# Substitutions in a minibinder against a Pontibacter lipocalin-like protein

The target is a lipocalin-like domain-containing protein from Pontibacter.

Target sequence: MKKLLVIPLCLSLFFTSCNDNDSDAVIPAVSEIDADMRGDWTNTSVKRIYYSDTDTVMYADSVARQANFHFDGQRMTVTLPGSSNEDVWNYSFPDANDSTYIELSQGELTTKYNVTSMSDTAMVWVEERPWAGFPEEAPDEEKTTSKLGVYTWSFSRKQ

Starting binder sequence: HRSLANMTFSQLILYQQLADQYDRIRRAYRRLRRKNGGKPPTREEDELRFQMERLLRAMRRLEQQ

Modelled complex:
Amino acid sequence: MKKLLVIPLCLSLFFTSCNDNDSDAVIPAVSEIDADMRGDWTNTSVKRIYYSDTDTVMYADSVARQANFHFDGQRMTVTLPGSSNEDVWNYSFPDANDSTYIELSQGELTTKYNVTSMSDTAMVWVEERPWAGFPEEAPDEEKTTSKLGVYTWSFSRKQ
Amino acid sequence: HRSLANMTFSQLILYQQLADQYDRIRRAYRRLRRKNGGKPPTREEDELRFQMERLLRAMRRLEQQ
Repeated sequence: MKKLLVIPLCLSLFFTSCNDNDSDAVIPAVSEIDADMRGDWTNTSVKRIYYSDTDTVMYADSVARQANFHFDGQRMTVTLPGSSNEDVWNYSFPDANDSTYIELSQGELTTKYNVTSMSDTAMVWVEERPWAGFPEEAPDEEKTTSKLGVYTWSFSRKQ
Repeated sequence: HRSLANMTFSQLILYQQLADQYDRIRRAYRRLRRKNGGKPPTREEDELRFQMERLLRAMRRLEQQ
């Protein structure tokens, strides 16, 4: 019986022992994630970590947010506090390997996130972007190019 | 006032795409500058710089919302 080794490269959300056994994230089946995700959530932060080609952290920050997300099984509706404008996306959970992904689309815009954590009160989405550019407004000579950007979205269930 | 804190999901996705496009163009520009060996910029290099400036302006407009 061969053992699958999951390499927890620079994707570790904590500085836990990432010694390549099963992933630190235990993700329920897709149908359970779909059901658990329905309802109302607050996006509370987006963390960004940019790694060098030697896997050291070049830059990291965290942006606090208060965006409201509603999931009804087909549509994700995003609103900002104090605004009546709705930002509506279609979502689905495509078949994938051992990871659960949420796929989002709005017109020609598409994006995909790995749902790495889900509980009754919190969920976490992760996006890995190869060769991610540093998005801060800096002079060209100070901007850096990373081997990998890792964006972590955190949510808390409302009520 | 962090601009990213107040962006909608669509605006964040667009901002991220602009940032990635900016970086791709900057890498292409740096490669041409190295190949050019420090000589005055070529027309292609100037075009890439112009595109970089346009992308930065687009990102700044999203930050001001």

All structures and binding outcomes here are computer predictions, not measurements.

## 1. F9W and I13L

In the binder's first helix, F9 fills a hydrophobic pocket that includes target F69, W89 and Y113, while I13 touches target W89 and T111. With F9W and I13L, predicted affinity is about the same. W9 adds a hydrogen bond to target Y113 and L13 keeps both contacts, suggesting that the site accepts similar shapes.

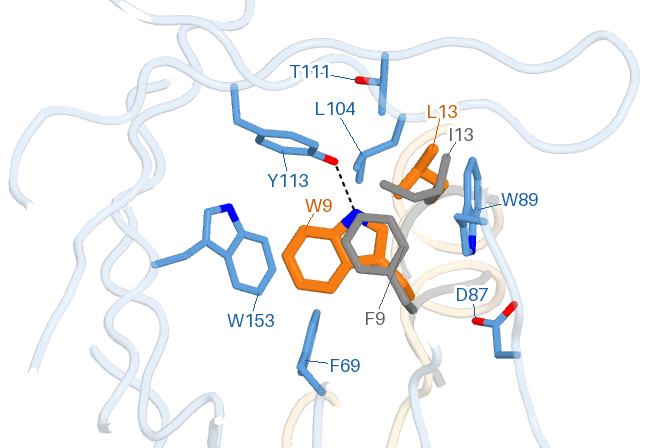
F9W and I13L near target W89 and Y113, with old side chains gray, new ones orange and target residues blue. Throughout, dashed lines are the polar contacts of just the one model drawn; some don't hold up in repeat predictions, and the text doesn't count them.

## 2. D23E and R60Y

Binder D23 contacts target G133 and T145, while R60, in the second helix, has no stable partner. Computed binding hardly moves with D23E and R60Y. E23 preserves the charge and a hydrogen bond to target T145, and Y60 stays unengaged, which probably explains the tie.

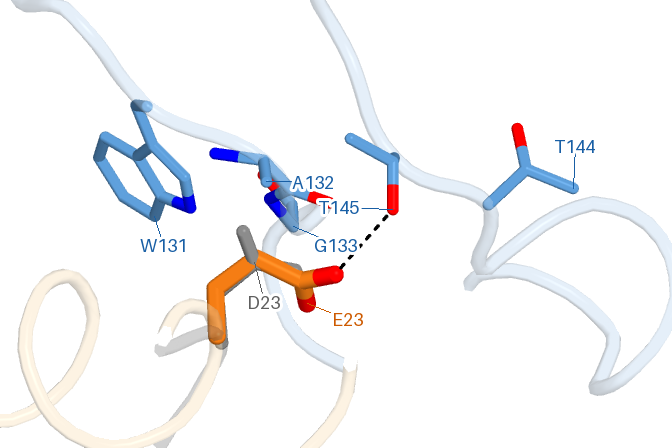
D23E beside target G133 and T145.

## 3. L4F and D20S

L4, in the binder's opening loop, touches target V63 and R65, and D20 forms a salt bridge with target R129. With L4F and D20S, predicted affinity is higher, and this mutant becomes the current lead. F4 additionally reaches target V46, R48, E136 and W153, while S20 hydrogen-bonds to target R129. The ring's broader packing may help, though neither substitution is tested alone.

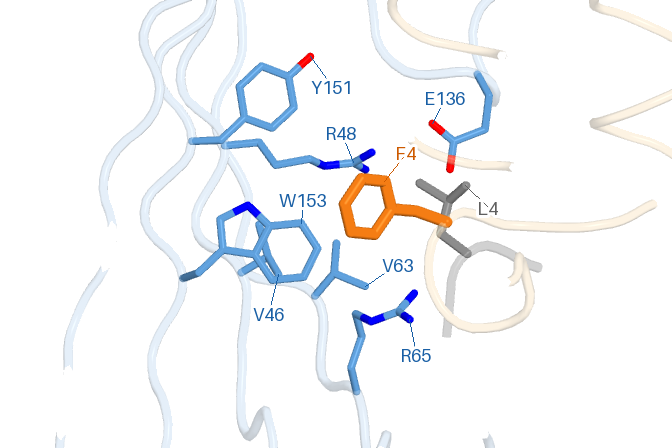
L4F among target V46, R48, V63 and W153.

## 4. L12Q and A19Y

Binder L12 grazes target R65 and W153, and A19 lies at the edge of target W131 and A132. Together, L12Q and A19Y are predicted to be harmful. Q12 hydrogen-bonds to target R65, and Y19 to the target backbone at F134, P135 and T144. Binder F4 and S20 both lose bonds, so accommodating the tyrosine may displace existing interactions.

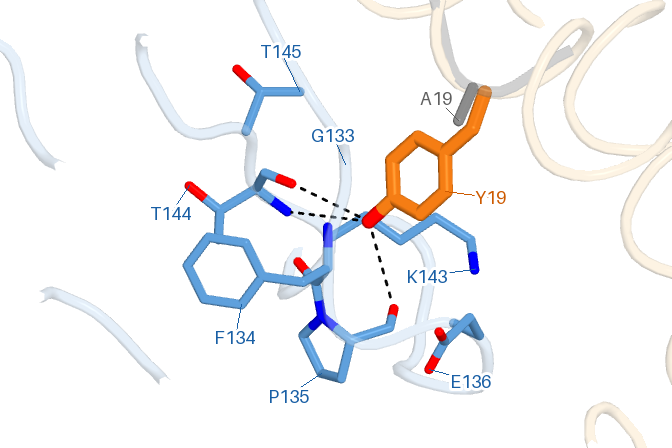
A19Y beside target F134, P135 and T144.

## 5. F9L and R27Y

F9L shrinks the binder's pocket residue, and R27Y replaces an arginine resting against target W131. The predicted effect is roughly neutral. L9 loses much of the pocket lining, while Y27 touches target W131 and T145. A gain at one site could mask a loss at the other.

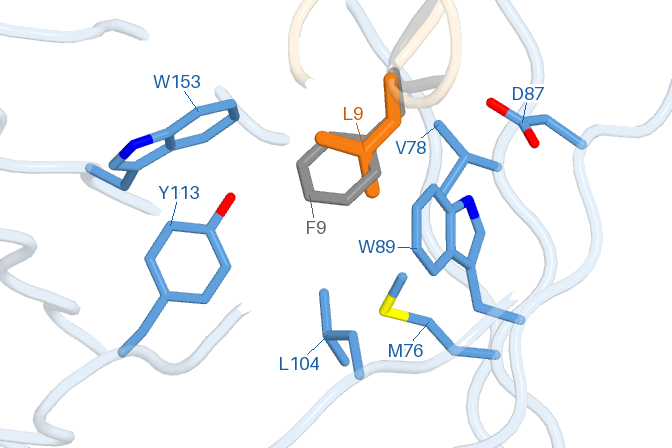
F9L near target W89, Y113 and W153.

## 6. T8V and R60N

Binder loop residue T8 brushes target L80 and D87, and R60 now pairs with target D140. T8V with R60N is predicted to be harmless. V8 settles against target D87 and N60 gives up the salt bridge, which appears dispensable here.

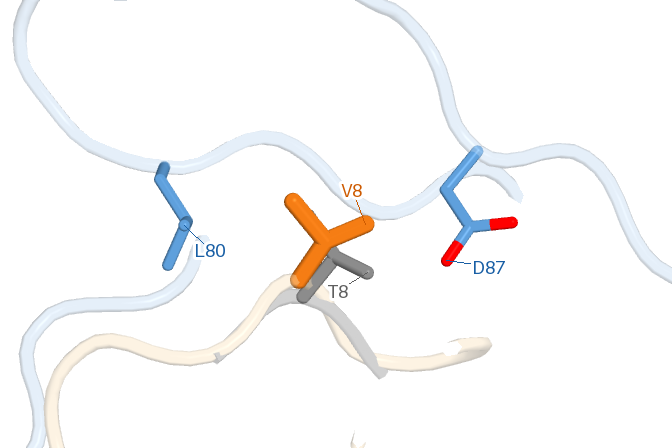
T8V beside target L80 and D87.

## 7. L14Y and L56N

Binder L14 and L56 make glancing contact with target L109 and K143, respectively. L14Y and L56N leave computed binding essentially unchanged. Y14 lies against target L109 and N56 has no lasting partner, consistent with both positions being peripheral.

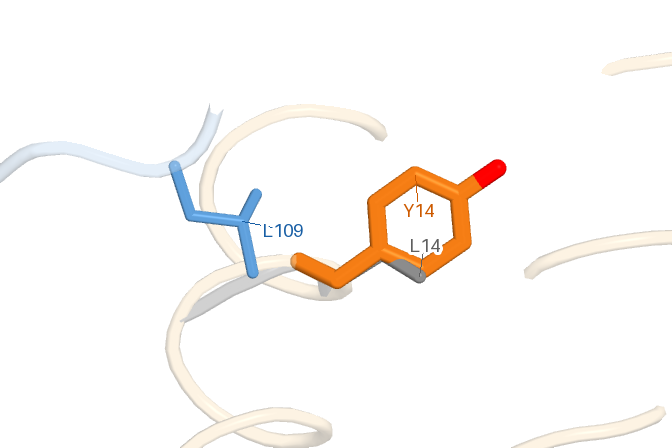
L14Y next to target L109.

## 8. Q16I and Q17Y

Midway along the first helix, binder Q16 contacts target R129, and Q17 hydrogen-bonds to the backbone of target T110. Predicted affinity is far lower with Q16I and Q17Y. I16 touches target R129 and Y151, but Y17 finds no partner, and both positions lose their hydrogen bonds. Hydrophobic bulk seems a poor replacement for these polar links.

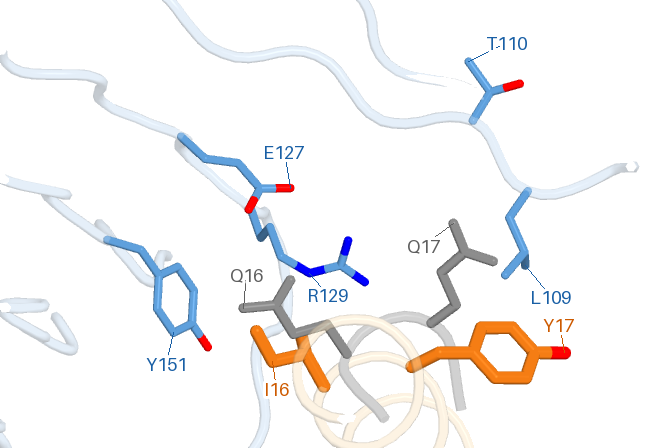
Q16I and Q17Y near target T110, R129 and Y151.

## 9. D23N and R27Y

Binder D23 and R27 both lean on target W131. Computed binding goes up with D23N and R27Y, and both enter the current lead. N23 hydrogen-bonds to the backbone of target W131, and Y27 contacts target W131 and K147. Unlike aspartate, asparagine can donate a side-chain hydrogen bond, a plausible advantage, although Y27 may also contribute.

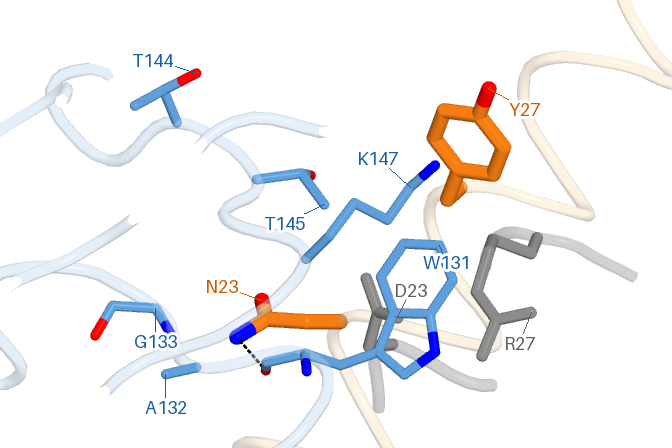
D23N and R27Y around target W131 and K147.

## 10. F4Q and I13T

Binder F4 covers the target patch around V46, R48 and V63, while I13 meets target W89 and T111. F4Q with I13T has little predicted effect. Q4 retains only a backbone hydrogen bond to target R65, and T13 adds target L109. Either the ring is not essential or the threonine offsets its loss.

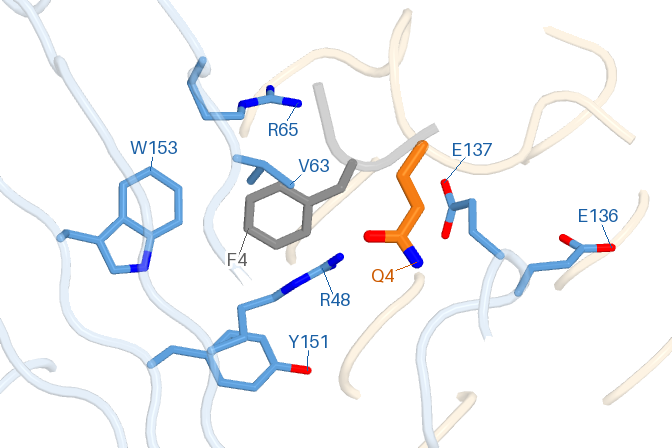
F4Q near target R48, V63 and R65.

## 11. T8N and R33Q

Binder T8 only skims target L80 and D87, and R33 makes no persistent contact. Predicted affinity stays about level with T8N and R33Q. The new residues are no more engaged than the old, so probably little is at stake.

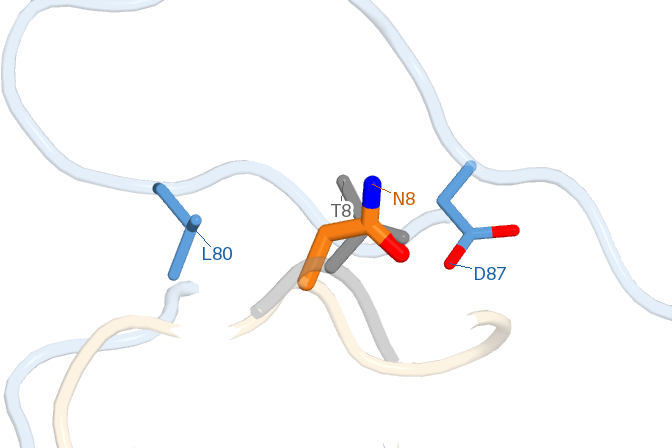
T8N beside target L80 and D87.

## 12. L12D and I13V

Binder L12 now rests on target W153, and I13 on target W89 and T111. L12D and I13V are jointly predicted to be harmless. V13 keeps both contacts, while D12 forms a salt bridge with target R129. Binder Q16 and S20 lose their hydrogen bonds to that arginine, suggesting an even trade.

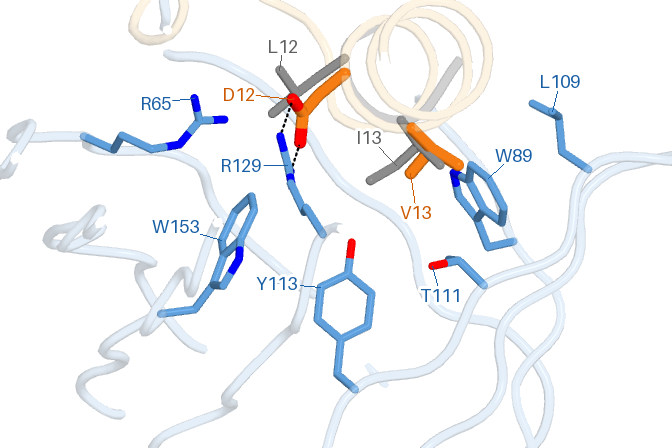
L12D and I13V near target W89, R129 and W153.

## 13. I13T and Y27D

I13T alters the binder residue facing target W89 and T111, and Y27D removes a ring touching target W131 and K147. The predicted effect is positive, and the mutant becomes the current lead. T13 again adds target L109, while D27 keeps only target W131. Threonine may suit this partly polar pocket rim, but the contacts do not clearly explain the gain.

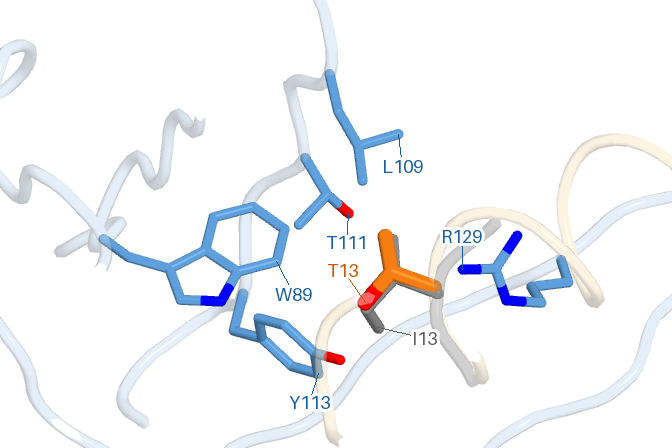
I13T among target W89, L109 and T111.

## 14. F9L and L12A

Binder F9 occupies the pocket, with L12 alongside on target W153. Computed binding goes down with F9L and L12A. L9 loses target F69, M76, V78, L104 and Y113, and A12 no longer reaches the target. Since F9L is tolerated in mutant 5, the cost may come from A12 or from shrinking both neighbors at once.

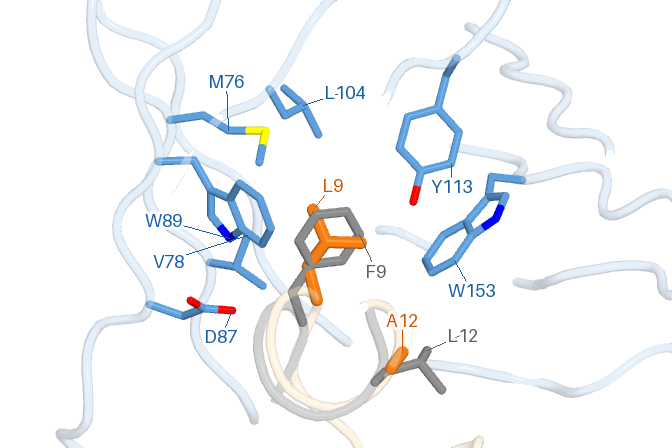
F9L and L12A near target M76, W89 and W153.

## 15. N23I and R60Y

Binder N23 bonds to the backbone of target W131, and R60 now forms a salt bridge with target E141. N23I and R60Y leave predicted affinity much as it is. Both polar links disappear, but I23 touches target W131 and T145, and binder D27 gains a hydrogen bond to the latter, possibly compensating.

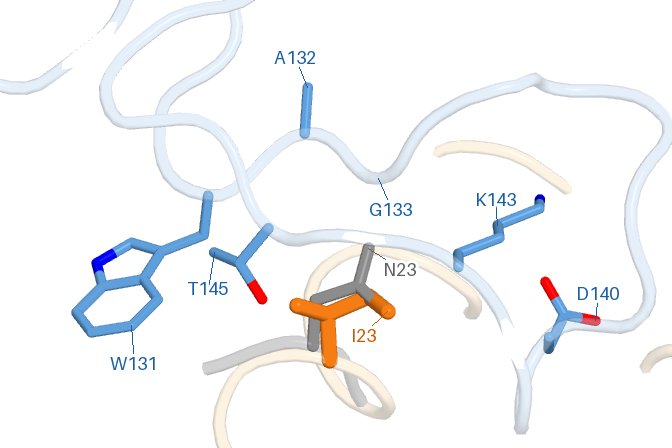
N23I beside target W131 and T145.

## 16. L12A and Q17E

Binder L12 contacts target W153, and Q17 bonds to the backbone of target T110. The predicted effect of L12A with Q17E is negative. Both interactions are lost: alanine is probably too short, and glutamate lacks glutamine's side-chain hydrogen bond donor. Their shares cannot be separated.

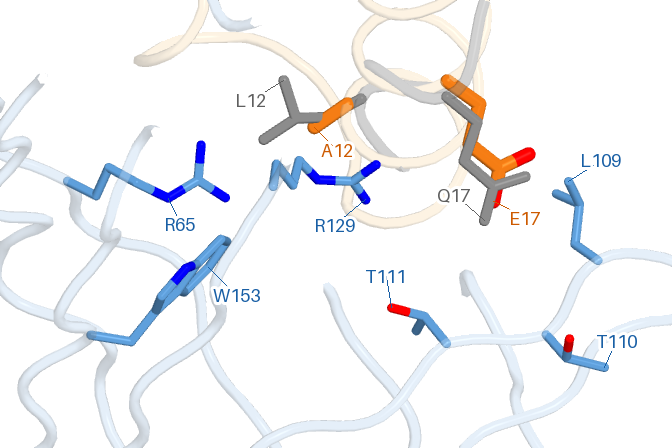
L12A and Q17E near target T110 and W153.

## 17. Q16Y and M59A

Binder Q16 lies against target R129, and M59, in the second helix, against target D140. Predicted affinity is lower with Q16Y and M59A. A59 loses its contact, and Y16 reaches target Y151 as binder F4 lets go of it. The new ring may compete with F4, though losing methionine could also matter.

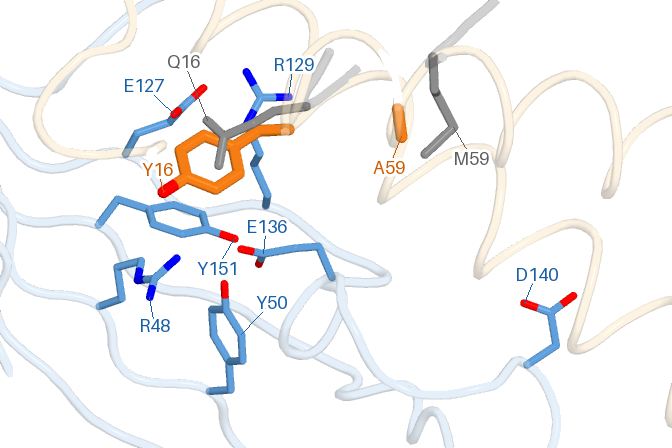
Q16Y and M59A near target R129, D140 and Y151.

## 18. Q16W and R26Y

Binder Q16 touches target R129, while R26 hydrogen-bonds to target T145 and the target backbone at D140, E141 and K143. Combining Q16W and R26Y is predicted to be harmful. W16 adds target Y151 and W153, but binder F4 again loses the former, and Y26 merely rests on target T144. Crowding and the lost arginine network are both plausible causes.

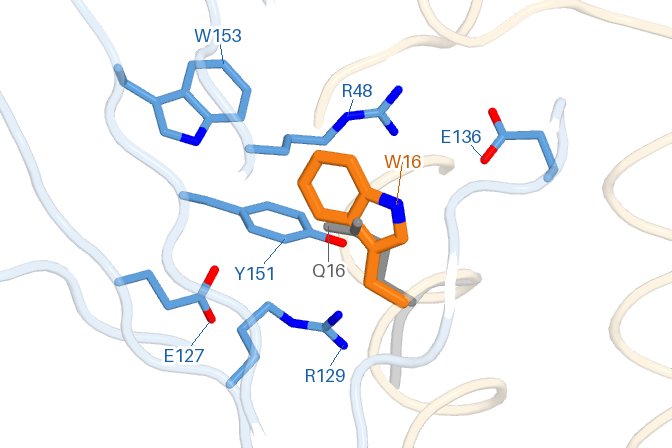
Q16W among target R129, Y151 and W153.

## The resulting design

Mutant 13 is the best overall, with far higher predicted affinity than the starting binder. Relative to the start, it carries L4F, I13T, D20S, D23N and R27D.

Final sequence: HRSFANMTFSQLTLYQQLASQYNRIRDAYRRLRRKNGGKPPTREEDELRFQMERLLRAMRRLEQQ

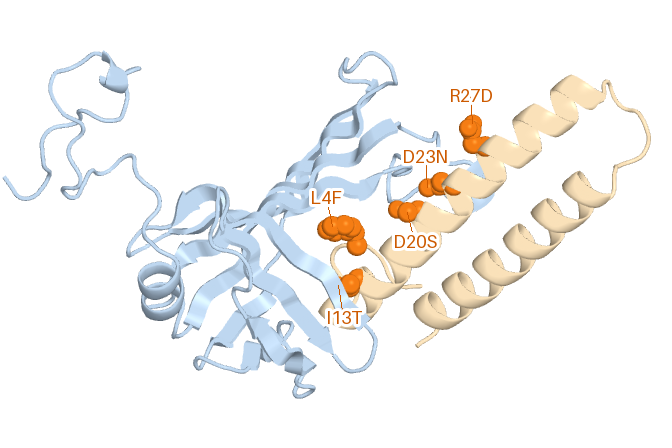
The final complex, with the target pale blue, the binder pale orange and changed side chains as orange spheres.

The predictions favor an interface carried by the binder's opening loop and first helix. At its hydrophobic end, F4 spreads across target V46, R48 and V63, F9 fills the pocket, and L12 covers target W153. Each can be replaced in some pairing without predicted loss, including tryptophan at 9 and a salt-bridging aspartate at 12.

Farther along the binder, the predictions favor modest polar side chains: threonine at 13, glutamine at 16 and 17, serine at 20, asparagine at 23 and aspartate at 27. Q17, S20 and N23, together with the longer R26, hydrogen-bond to the target backbone, although position 23 also accepts isoleucine. Binder positions 8, 14, 33, 56 and 60 tolerate the changes tried.

The predictions disfavor mutants with hydrophobic or aromatic bulk at 16, tyrosine at 19, alanine or glutamine at 12, or replacements that break the hydrogen bonds of Q17 or R26. Because every substitution comes in a pair, these preferences for single positions remain inferences.